# Swapping nanobody side chains against a Propionivibrio lysozyme

The surface covered by this nanobody was largely helical, a patch of nonpolar and aromatic side chains with charged residues around it. It belongs to a lysozyme from Propionivibrio, and the sequence used may be just one domain of that protein.

Target sequence: MLLARDLEPLEIYLSAVFPDLTQNEFDALASFCFNVGLRAFETSTMFRMLKAGDKTGAANEFGRWIHGGGKELPGLVRRRADERDLFLGR

Starting nanobody: QVQLQESGGGLVQAGGSLRLSCVASGRTSSHYLMVWFRQAPGKERKFVAAIYRDALKYAESVKGRFTISRDNAKNTVHLQMNSLKPEDTAVYYCHSFDVDDFEMYWGKGTQVTVSS

In silico complex, binder last:
């Protein structure tokens, strides 16, 4: 589990905005948000799908967040796949 | 940069009420999670309540008794504490978390003492 004390406000944020997340969904989103930033998360299609209750659609959005400097980064591809699997409980 | 100042603490009998305020100064963005924490002597700091835009969260021990609210025009967050119990005795801290850059700020705390 990723959570050091320095991540407590992120956990509070996610649980306040999305009160019905499972532990796996929460952990995946916390990992994602820490990596991409909350501003990017809040403006994302993933955020809109989560607010609408479309968790399957949101899970499919992880794979879009794989670029750095205009290029696909293999480390991000792996990280997003891991986050999606965690989100889905796999 | 951002400075947080709590007020409204004091001594109150069990069953009574207090209203805490946290005024933020130096804030340049409206994208802040505002949180109340409390710390009893010799114990760890514990979450009480949080507000972010329209989203609210409460610790189970205070649900139904405490209400967090925000006055954006005054950059102030309030904690209305009703039906106070001796176990609510603690220093209450205001905490701000900027969701854009993860900057965190703490107030100095305000003492709440609930006598039986």
């Amino acid at each position: 589990m990723l959570l050091a004390r320095d991540l407590e406000p992120l956990e509070i944020y996610l649980s306040a905005v999305f009160p019905d997340l499972t532990q796996n969904e929460f952990d995946a989103l916390a990992s994602f948000c820490f990596n991409v930033g909350l501003r990017a998360f809040e403006t994302s299609t993933m955020f809109r799908m989560l607010k609408a209750g479309d968790k399957t659609g949101a899970a499919n959005e992880f794979g879009r967040w794989i670029h750095g400097g205009g290029k696909e980064l293999p480390g991000l591809v792996r990280r997003r796949a891991d986050e999606r699997d965690l989100f889905l409980g796999r | 940069q951002v400075q947080l100042q709590e007020s409204g603490g004091g001594l109150v009998q069990a069953g009574g009420s207090l209203r805490l305020s946290c005024v933020a100064s130096g804030r340049t963005s409206s994208h802040y999670l505002m949180v109340w924490f409390r710390q009893a002597p010799g114990k760890e700091r514990k979450f009480v309540a949080a507000i972010y835009r329209d989203a609210l969260k409460y610790a189970e021990s205070v649900k139904g008794r405490f209400t967090i609210s925000r006055d954006n025009a005054k950059n102030t967050v309030h904690l209305q504490m009703n039906s106070l119990k001796p176990e609510d005795t603690a220093v209450y801290y205001c905490h701000s978390f900027d969701v854009d850059d993860f900057e965190m700020y703490w107030g100095k705390g305000t003492q709440v003492t609930v006598s039986s």

All structures and binding effects described here were computed, not measured. Residues are numbered sequentially along each chain, without an antibody numbering scheme.

At the start, the nanobody's three binding loops (CDR1, CDR2 and CDR3) and part of its framework lay over the target's P9, I12, Y13 and L38, reaching A16 and V17 as well as R39 and E42. Each variant made two swaps in the running best and replaced it only if predicted to be better. Swapped residues always belong to the nanobody.

## Y52->D and R53->N

In CDR2, Y52 rested against the target's Y13 and hydrogen-bonded to its E42, while R53 formed a salt bridge with E42. Predicted binding was much weaker after the swaps, and the variant could not be placed reliably. Removing a ring and a positive charge while bringing an acid near E42 plausibly explains this.

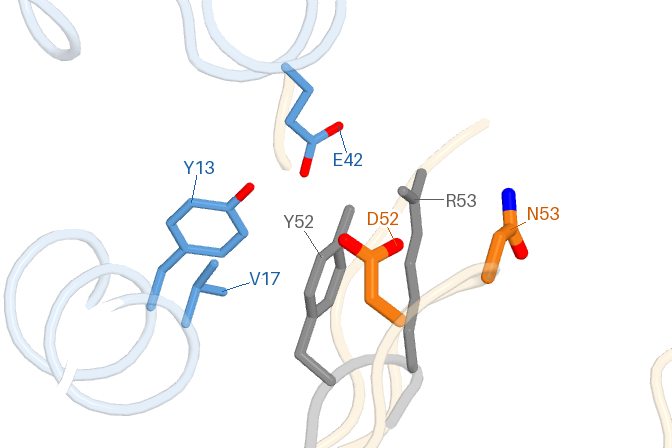
Y52->D and R53->N near target Y13, V17 and E42, with old side chains gray, new ones orange and target residues blue. The close-ups each come from a single predicted structure, whose polar contacts are dashed; the text counts only contacts that most of the models share.

## H31->R and M104->E

H31 in CDR1 had no consistent contact, and M104 in CDR3 touched the target's P9. The pair was predicted to be beneficial and became the running best. R31 formed a salt bridge with target E42, which may have outweighed its closeness to the positive R39. E104 still touched P9, while the nanobody's F97 lost target L38.

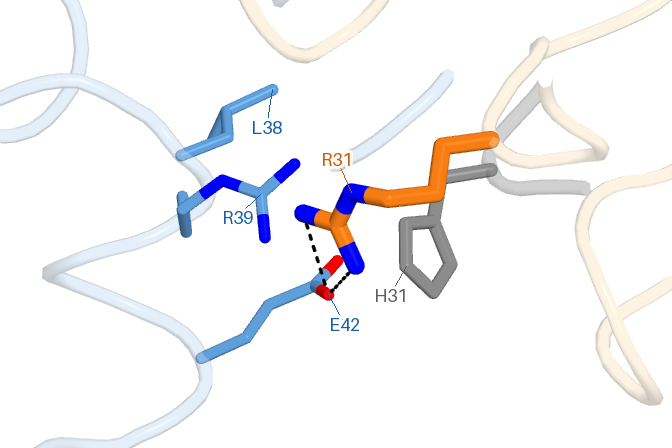
H31->R beside target L38, R39 and E42.

## H95->E and F97->W

Both CDR3 residues lay against the target's P9. Predicted binding was stronger, and both swaps were kept. E95 formed a salt bridge with target R5, and the larger ring of W97 spanned P9, L10, Y13 and L38. Framework residues F37 and E44 also reached R5, and E104 left P9, pairing with R5 instead. Better charge matching and fuller nonpolar coverage could both have contributed.

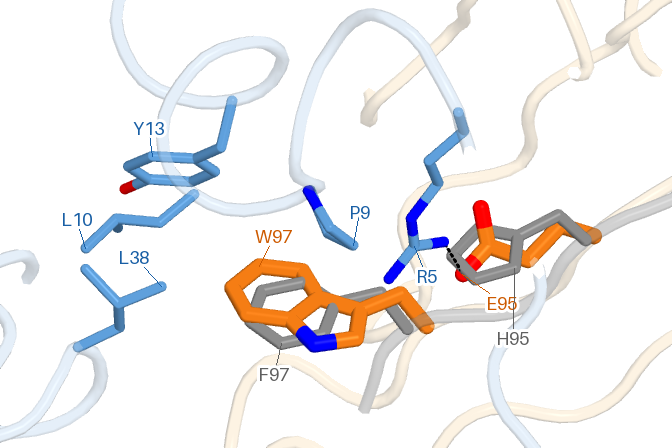
F97->W and H95->E with target R5, P9, L10, Y13 and L38.

## L33->M and A50->G

L33 in CDR1 contacted the target's P9, I12 and Y13, while A50 in CDR2 only grazed I12. These swaps were predicted to be strongly deleterious. Both positions kept their partners, but the nanobody shifted, its V35 leaving target I12 and its F37 leaving R5 as other contacts formed. Added flexibility may have unsettled the fit, though the contacts give no clear cause.

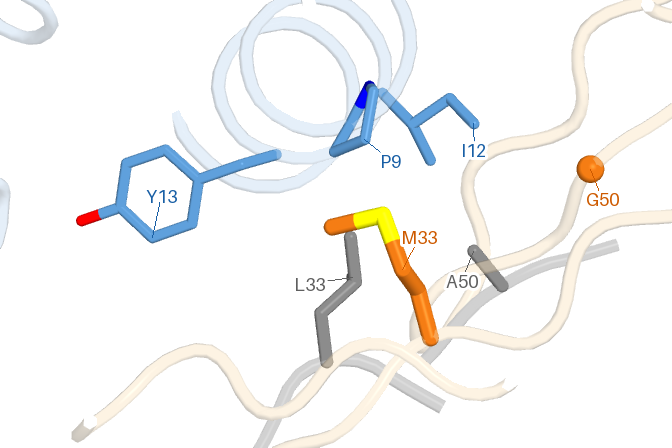
L33->M and A50->G near target P9, I12 and Y13.

## Y52->R and R53->Y

This variant exchanged the tyrosine that touched target Y13 and E42 with the arginine that paired with E42. Predicted binding was far weaker, with no dependable placement. The same two side chains were present, so their exact positions apparently mattered.

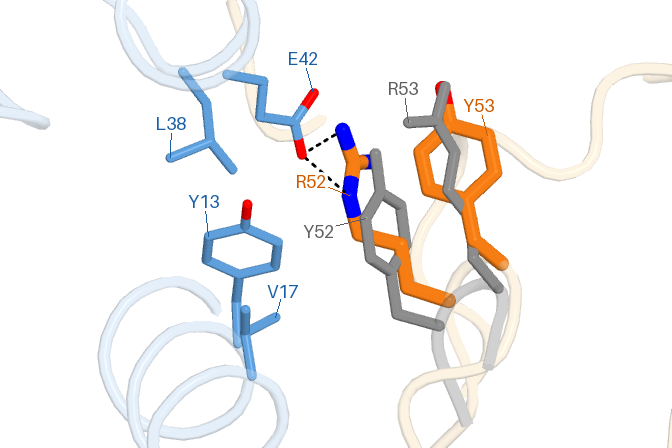
Y52->R and R53->Y near target Y13, V17, L38 and E42.

## K57->Y and E104->F

K57 in CDR2 lay against the target's S15 and A16, and E104 paired with its R5. The prediction was strongly deleterious. The nanobody took a different pose, with Y57 on target L7 and I12 and F104 on Y13, L38 and R39. These new aromatic contacts seemingly did not make up for the original arrangement and its salt bridge.

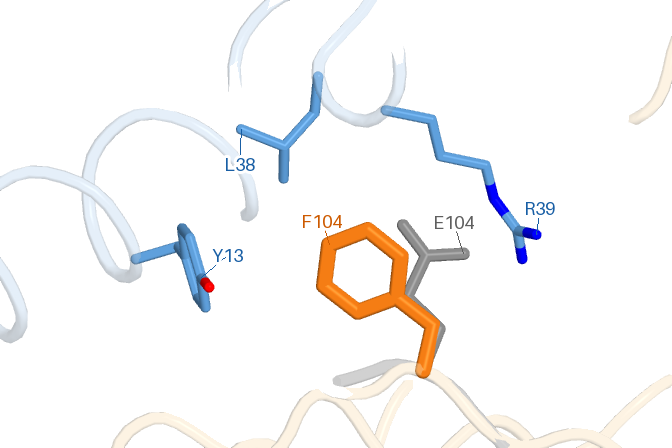
E104->F with target Y13, L38 and R39, the old binder laid onto the new pose.

## Y52->W and A55->G

Y52 contacted target Y13 and E42, and A55 in CDR2 sat against A16 and V17. Predicted binding weakened sharply, and the pose was uncertain. Tryptophan is bulkier and lacks tyrosine's hydroxyl, while glycine removes a methyl group and loosens the backbone. Either could have disturbed the loop.

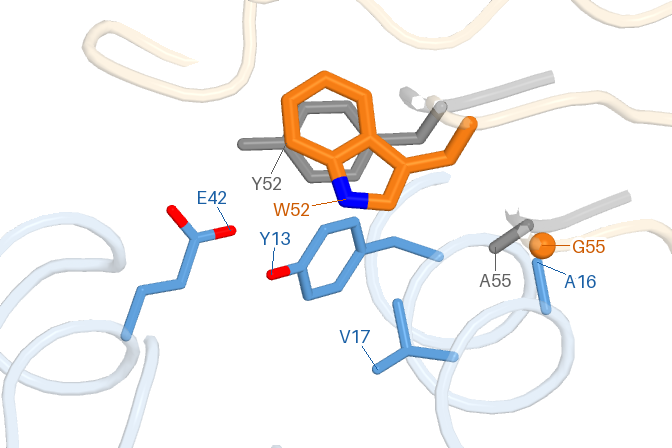
Y52->W and A55->G with target Y13, A16, V17 and E42.

## D100->S and F102->L

In CDR3, D100 now formed a salt bridge with the target's R39, and F102 rested on its L38. The variant was predicted to bind more weakly. S100 still touched R39 but could not pair with its charge, and L102 only brushed L38. Both contacts were thus diminished, a likely reason for the decline.

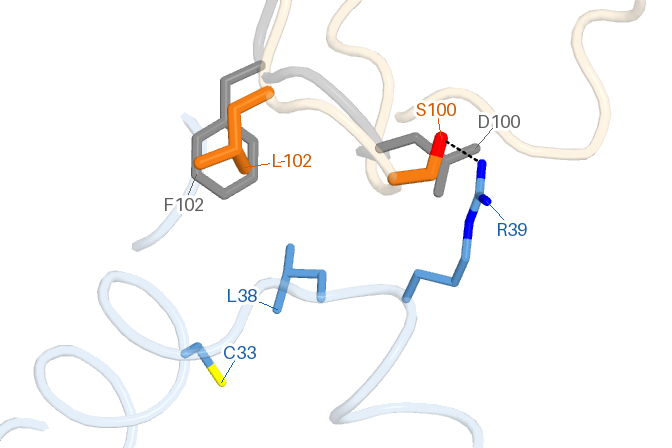
F102->L and D100->S near target C33, L38 and R39.

## A55->I and E95->D

A55 touched target A16 and V17, and E95 paired with R5. Together the swaps were predicted to be highly deleterious. Yet I55 kept both neighbors and D95 kept the salt bridge, so the contacts do not explain the result. Crowding by isoleucine or the shorter reach of aspartate are possibilities.

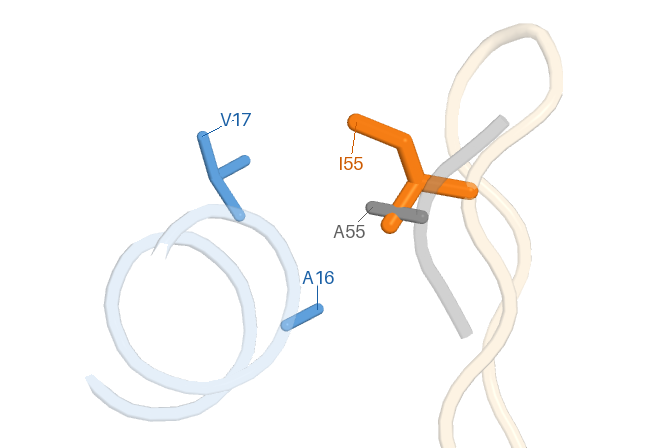
A55->I against target A16 and V17.

## K57->N and E104->Q

K57 covered the target's S15 and A16, while E104 was paired with R5. Much weaker binding was predicted. N57 retained only A16, and Q104 touched P9 instead of R5. The framework's F37 and E44 also left R5, while F37 and R45 engaged target E8. Glutamine resembles glutamate without its charge, suggesting that charge helped organize this edge, although the lysine was lost too.

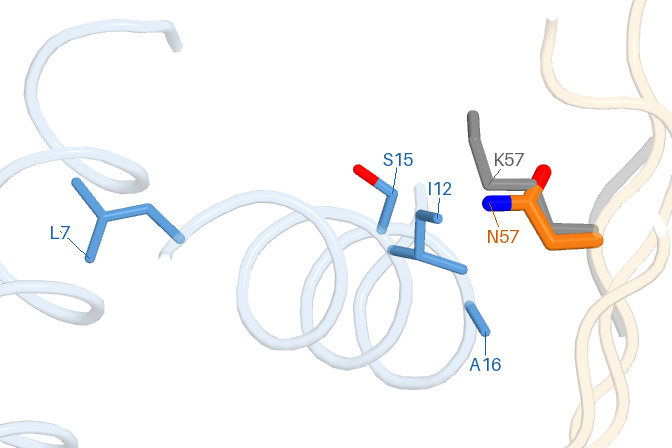
K57->N near target L7, I12, S15 and A16.

## L33->Q and F102->W

L33 lay on target P9, I12 and Y13, and F102 on L38. Predicted binding strengthened, making this the new running best. Q33 still contacted I12 and Y13 and added hydrogen bonds to the backbone of P9 and Y13, which leucine's side chain cannot make. W102 spread across L10, C33, F34 and L38. The polar anchor, the broader ring or both may account for the gain.

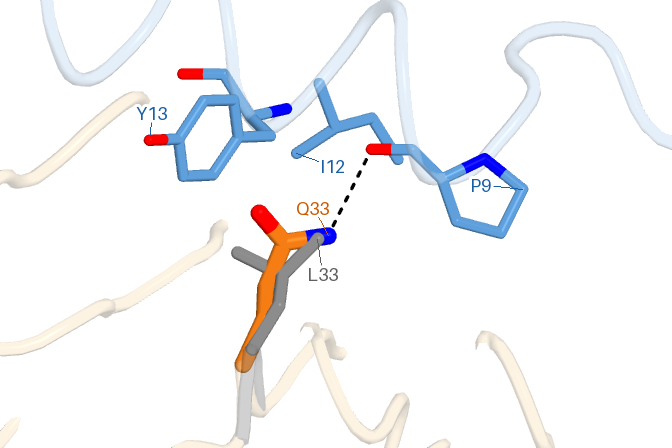
L33->Q with target P9, I12 and Y13.

## Q33->R and A55->D

Q33 hydrogen-bonded to the target's backbone at P9 and Y13, and A55 touched A16 and V17. The swaps were predicted to be severely deleterious, and no reliable pose emerged. Each put a charge against a largely nonpolar spot, where shedding water would probably be costly.

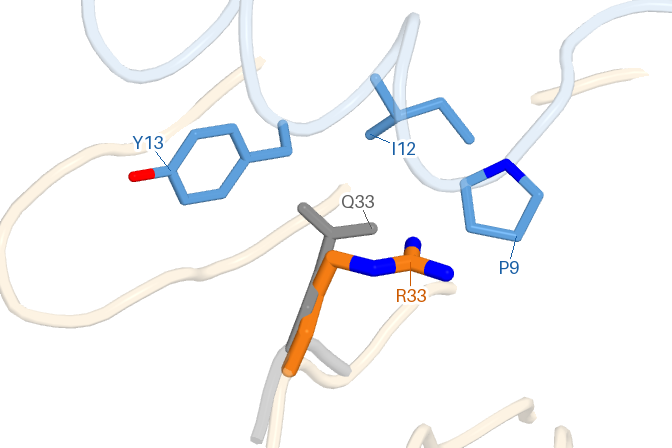
Q33->R near target P9, I12 and Y13, the variant laid onto the earlier design's pose.

## A55->M and W97->M

A55 sat on the target's A16 and V17, while W97 spanned P9, L10, Y13 and L38. Predicted binding fell steeply. M55 kept its neighbors, but M97 reached only P9, and the nanobody's W102 lost target C33 and F34. The ring at 97 may have both covered the patch and supported W102, though a cost from M55 cannot be excluded.

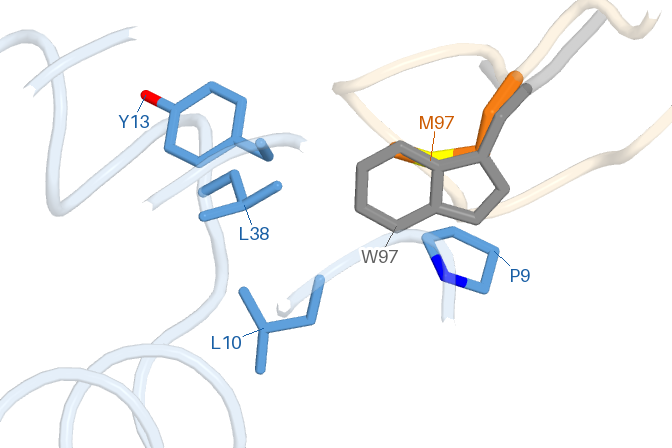
W97->M with target P9, L10, Y13 and L38.

## K57->S and E104->L

K57 touched target S15 and A16, and E104 formed its salt bridge with R5. This pair was predicted to be strongly deleterious. S57 reached only A16, L104 settled on P9, and the framework again traded contact with R5 for E8. The resemblance to the asparagine and glutamine variant suggests a shared cause, but positions 57 and 104 changed together both times.

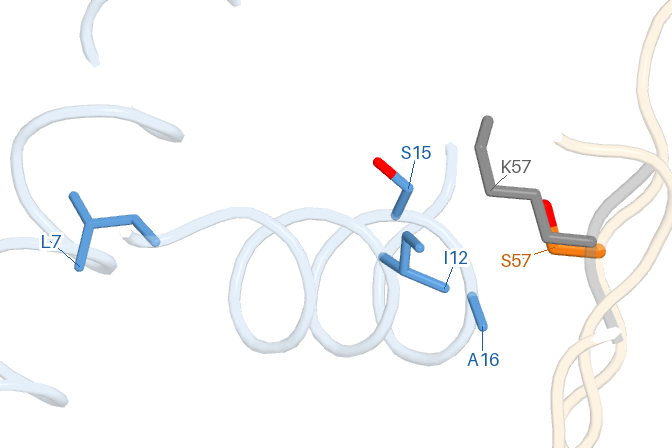
K57->S near target L7, I12, S15 and A16.

## R31->D and Q33->L

In CDR1, R31 paired with the target's E42, and Q33 bonded to the backbone of P9 and Y13. Predicted binding was far weaker, and the variant had no trustworthy placement. Leucine gave up those hydrogen bonds but had been tolerated in earlier designs, so repulsion between D31 and E42 is a reasonable suspect.

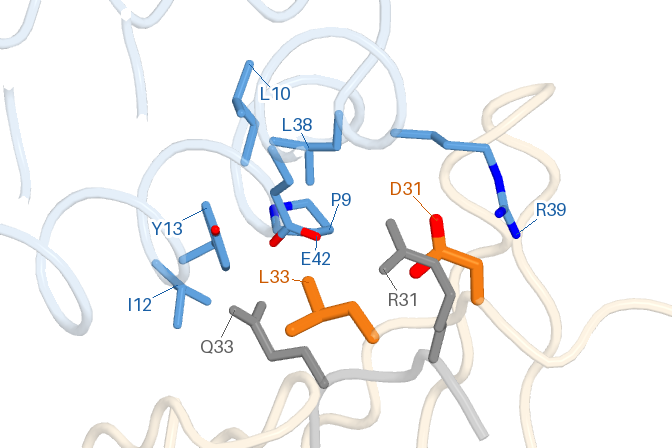
Q33->L and R31->D with target P9, L10, I12, Y13, L38, R39 and E42.

## D100->A and E104->P

These two CDR3 acids paired with target R39 and R5, respectively. Replacing them was predicted to be very deleterious and left the pose unresolved. Neither new residue can form a salt bridge, and proline may also have distorted the loop.

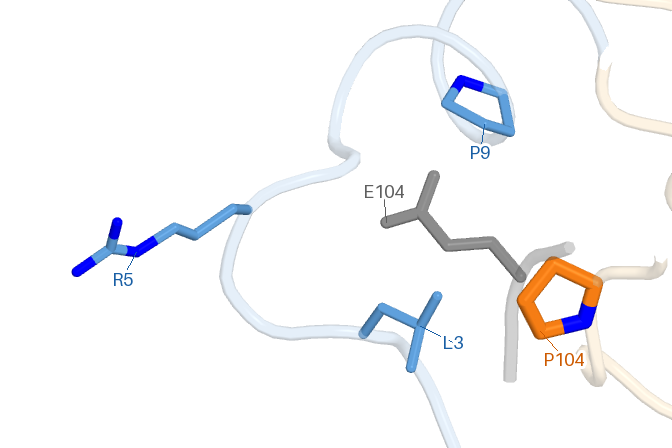
E104->P near target L3, R5 and P9.

## Y52->F and E95->W

Y52 touched the target's Y13 and hydrogen-bonded to E42, while E95 paired with R5. The variant was predicted to bind much more weakly and could not be positioned with confidence. Phenylalanine lacks only the hydroxyl, but tryptophan simultaneously replaced a charge with bulk, so the hydroxyl's own value remains unknown.

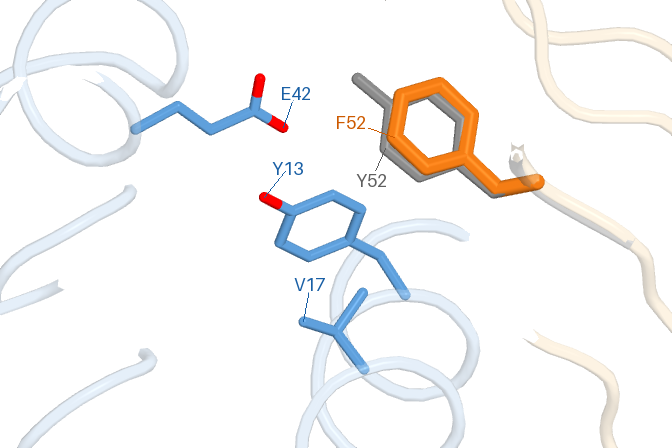
Y52->F near target Y13, V17 and E42, the variant laid onto the earlier design's pose.

## R31->Y and D100->E

R31 formed a salt bridge with target E42, and D100 with R39. A large loss of binding was predicted, without a reliable pose. Tyrosine removed one charge partner, and glutamate, although still negative, may have been too long for the other pairing.

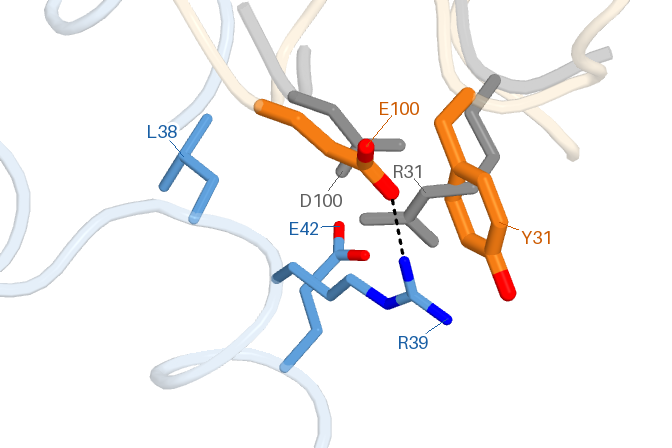
R31->Y and D100->E with target L38, R39 and E42.

## Y52->S and D100->V

Y52 contacted the target's Y13 and E42, and D100 paired with its R39. The swaps were predicted to be strongly deleterious, again leaving the placement uncertain. Serine is probably too short to substitute for tyrosine, and valine offers arginine no complementary charge.

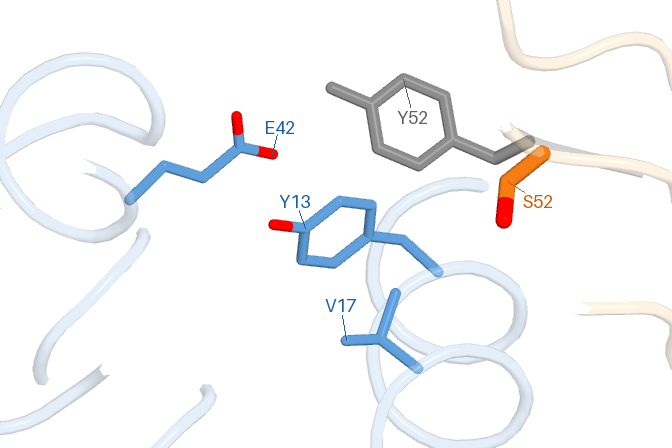
Y52->S near target Y13, V17 and E42, the variant laid onto the earlier design's pose.

## What this target wants from a binder

The best design overall carried H31->R, L33->Q, H95->E, F97->W, F102->W and M104->E. Its predicted binding was much stronger than that of the starting nanobody, and its interface was modelled with confidence.

Final nanobody: QVQLQESGGGLVQAGGSLRLSCVASGRTSSRYQMVWFRQAPGKERKFVAAIYRDALKYAESVKGRFTISRDNAKNTVHLQMNSLKPEDTAVYYCESWDVDDWEEYWGKGTQVTVSS

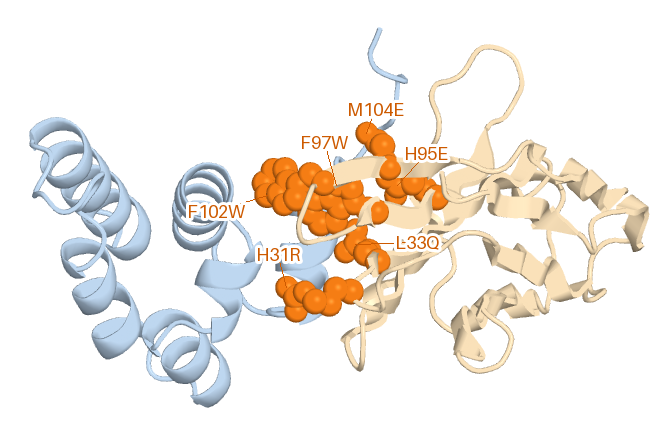
The whole final complex, with the target pale blue, the nanobody pale orange and side chains that differ from the start as orange spheres.

Because swaps came in pairs, the role of any single residue remains an inference. The predictions favored broad aromatic side chains at nanobody positions 97 and 102, covering the target's P9, L10, Y13, C33, F34 and L38. Beside them, they favored a neutral amide at 33 that could hydrogen-bond to the target's backbone.

Around this center they favored matched charges: E95 and E104 toward target R5, D100 toward R39, and R31 toward E42. In CDR2, the preferred designs kept Y52 against target Y13 and E42, a small A55 against A16 and V17, and K57 along S15 and A16. The unchanged framework, including F37 and E44 through F47, covered the target's loop from L3 to L7 and its I12.

The predictions argued against shrinking the rings at 97 and 102, replacing Y52, removing the paired charges, or putting charge at 33 or 55. Even variants with conservative swaps between aspartate and glutamate fared poorly, so the preferred side chain probably needs the right length as well as the right chemistry.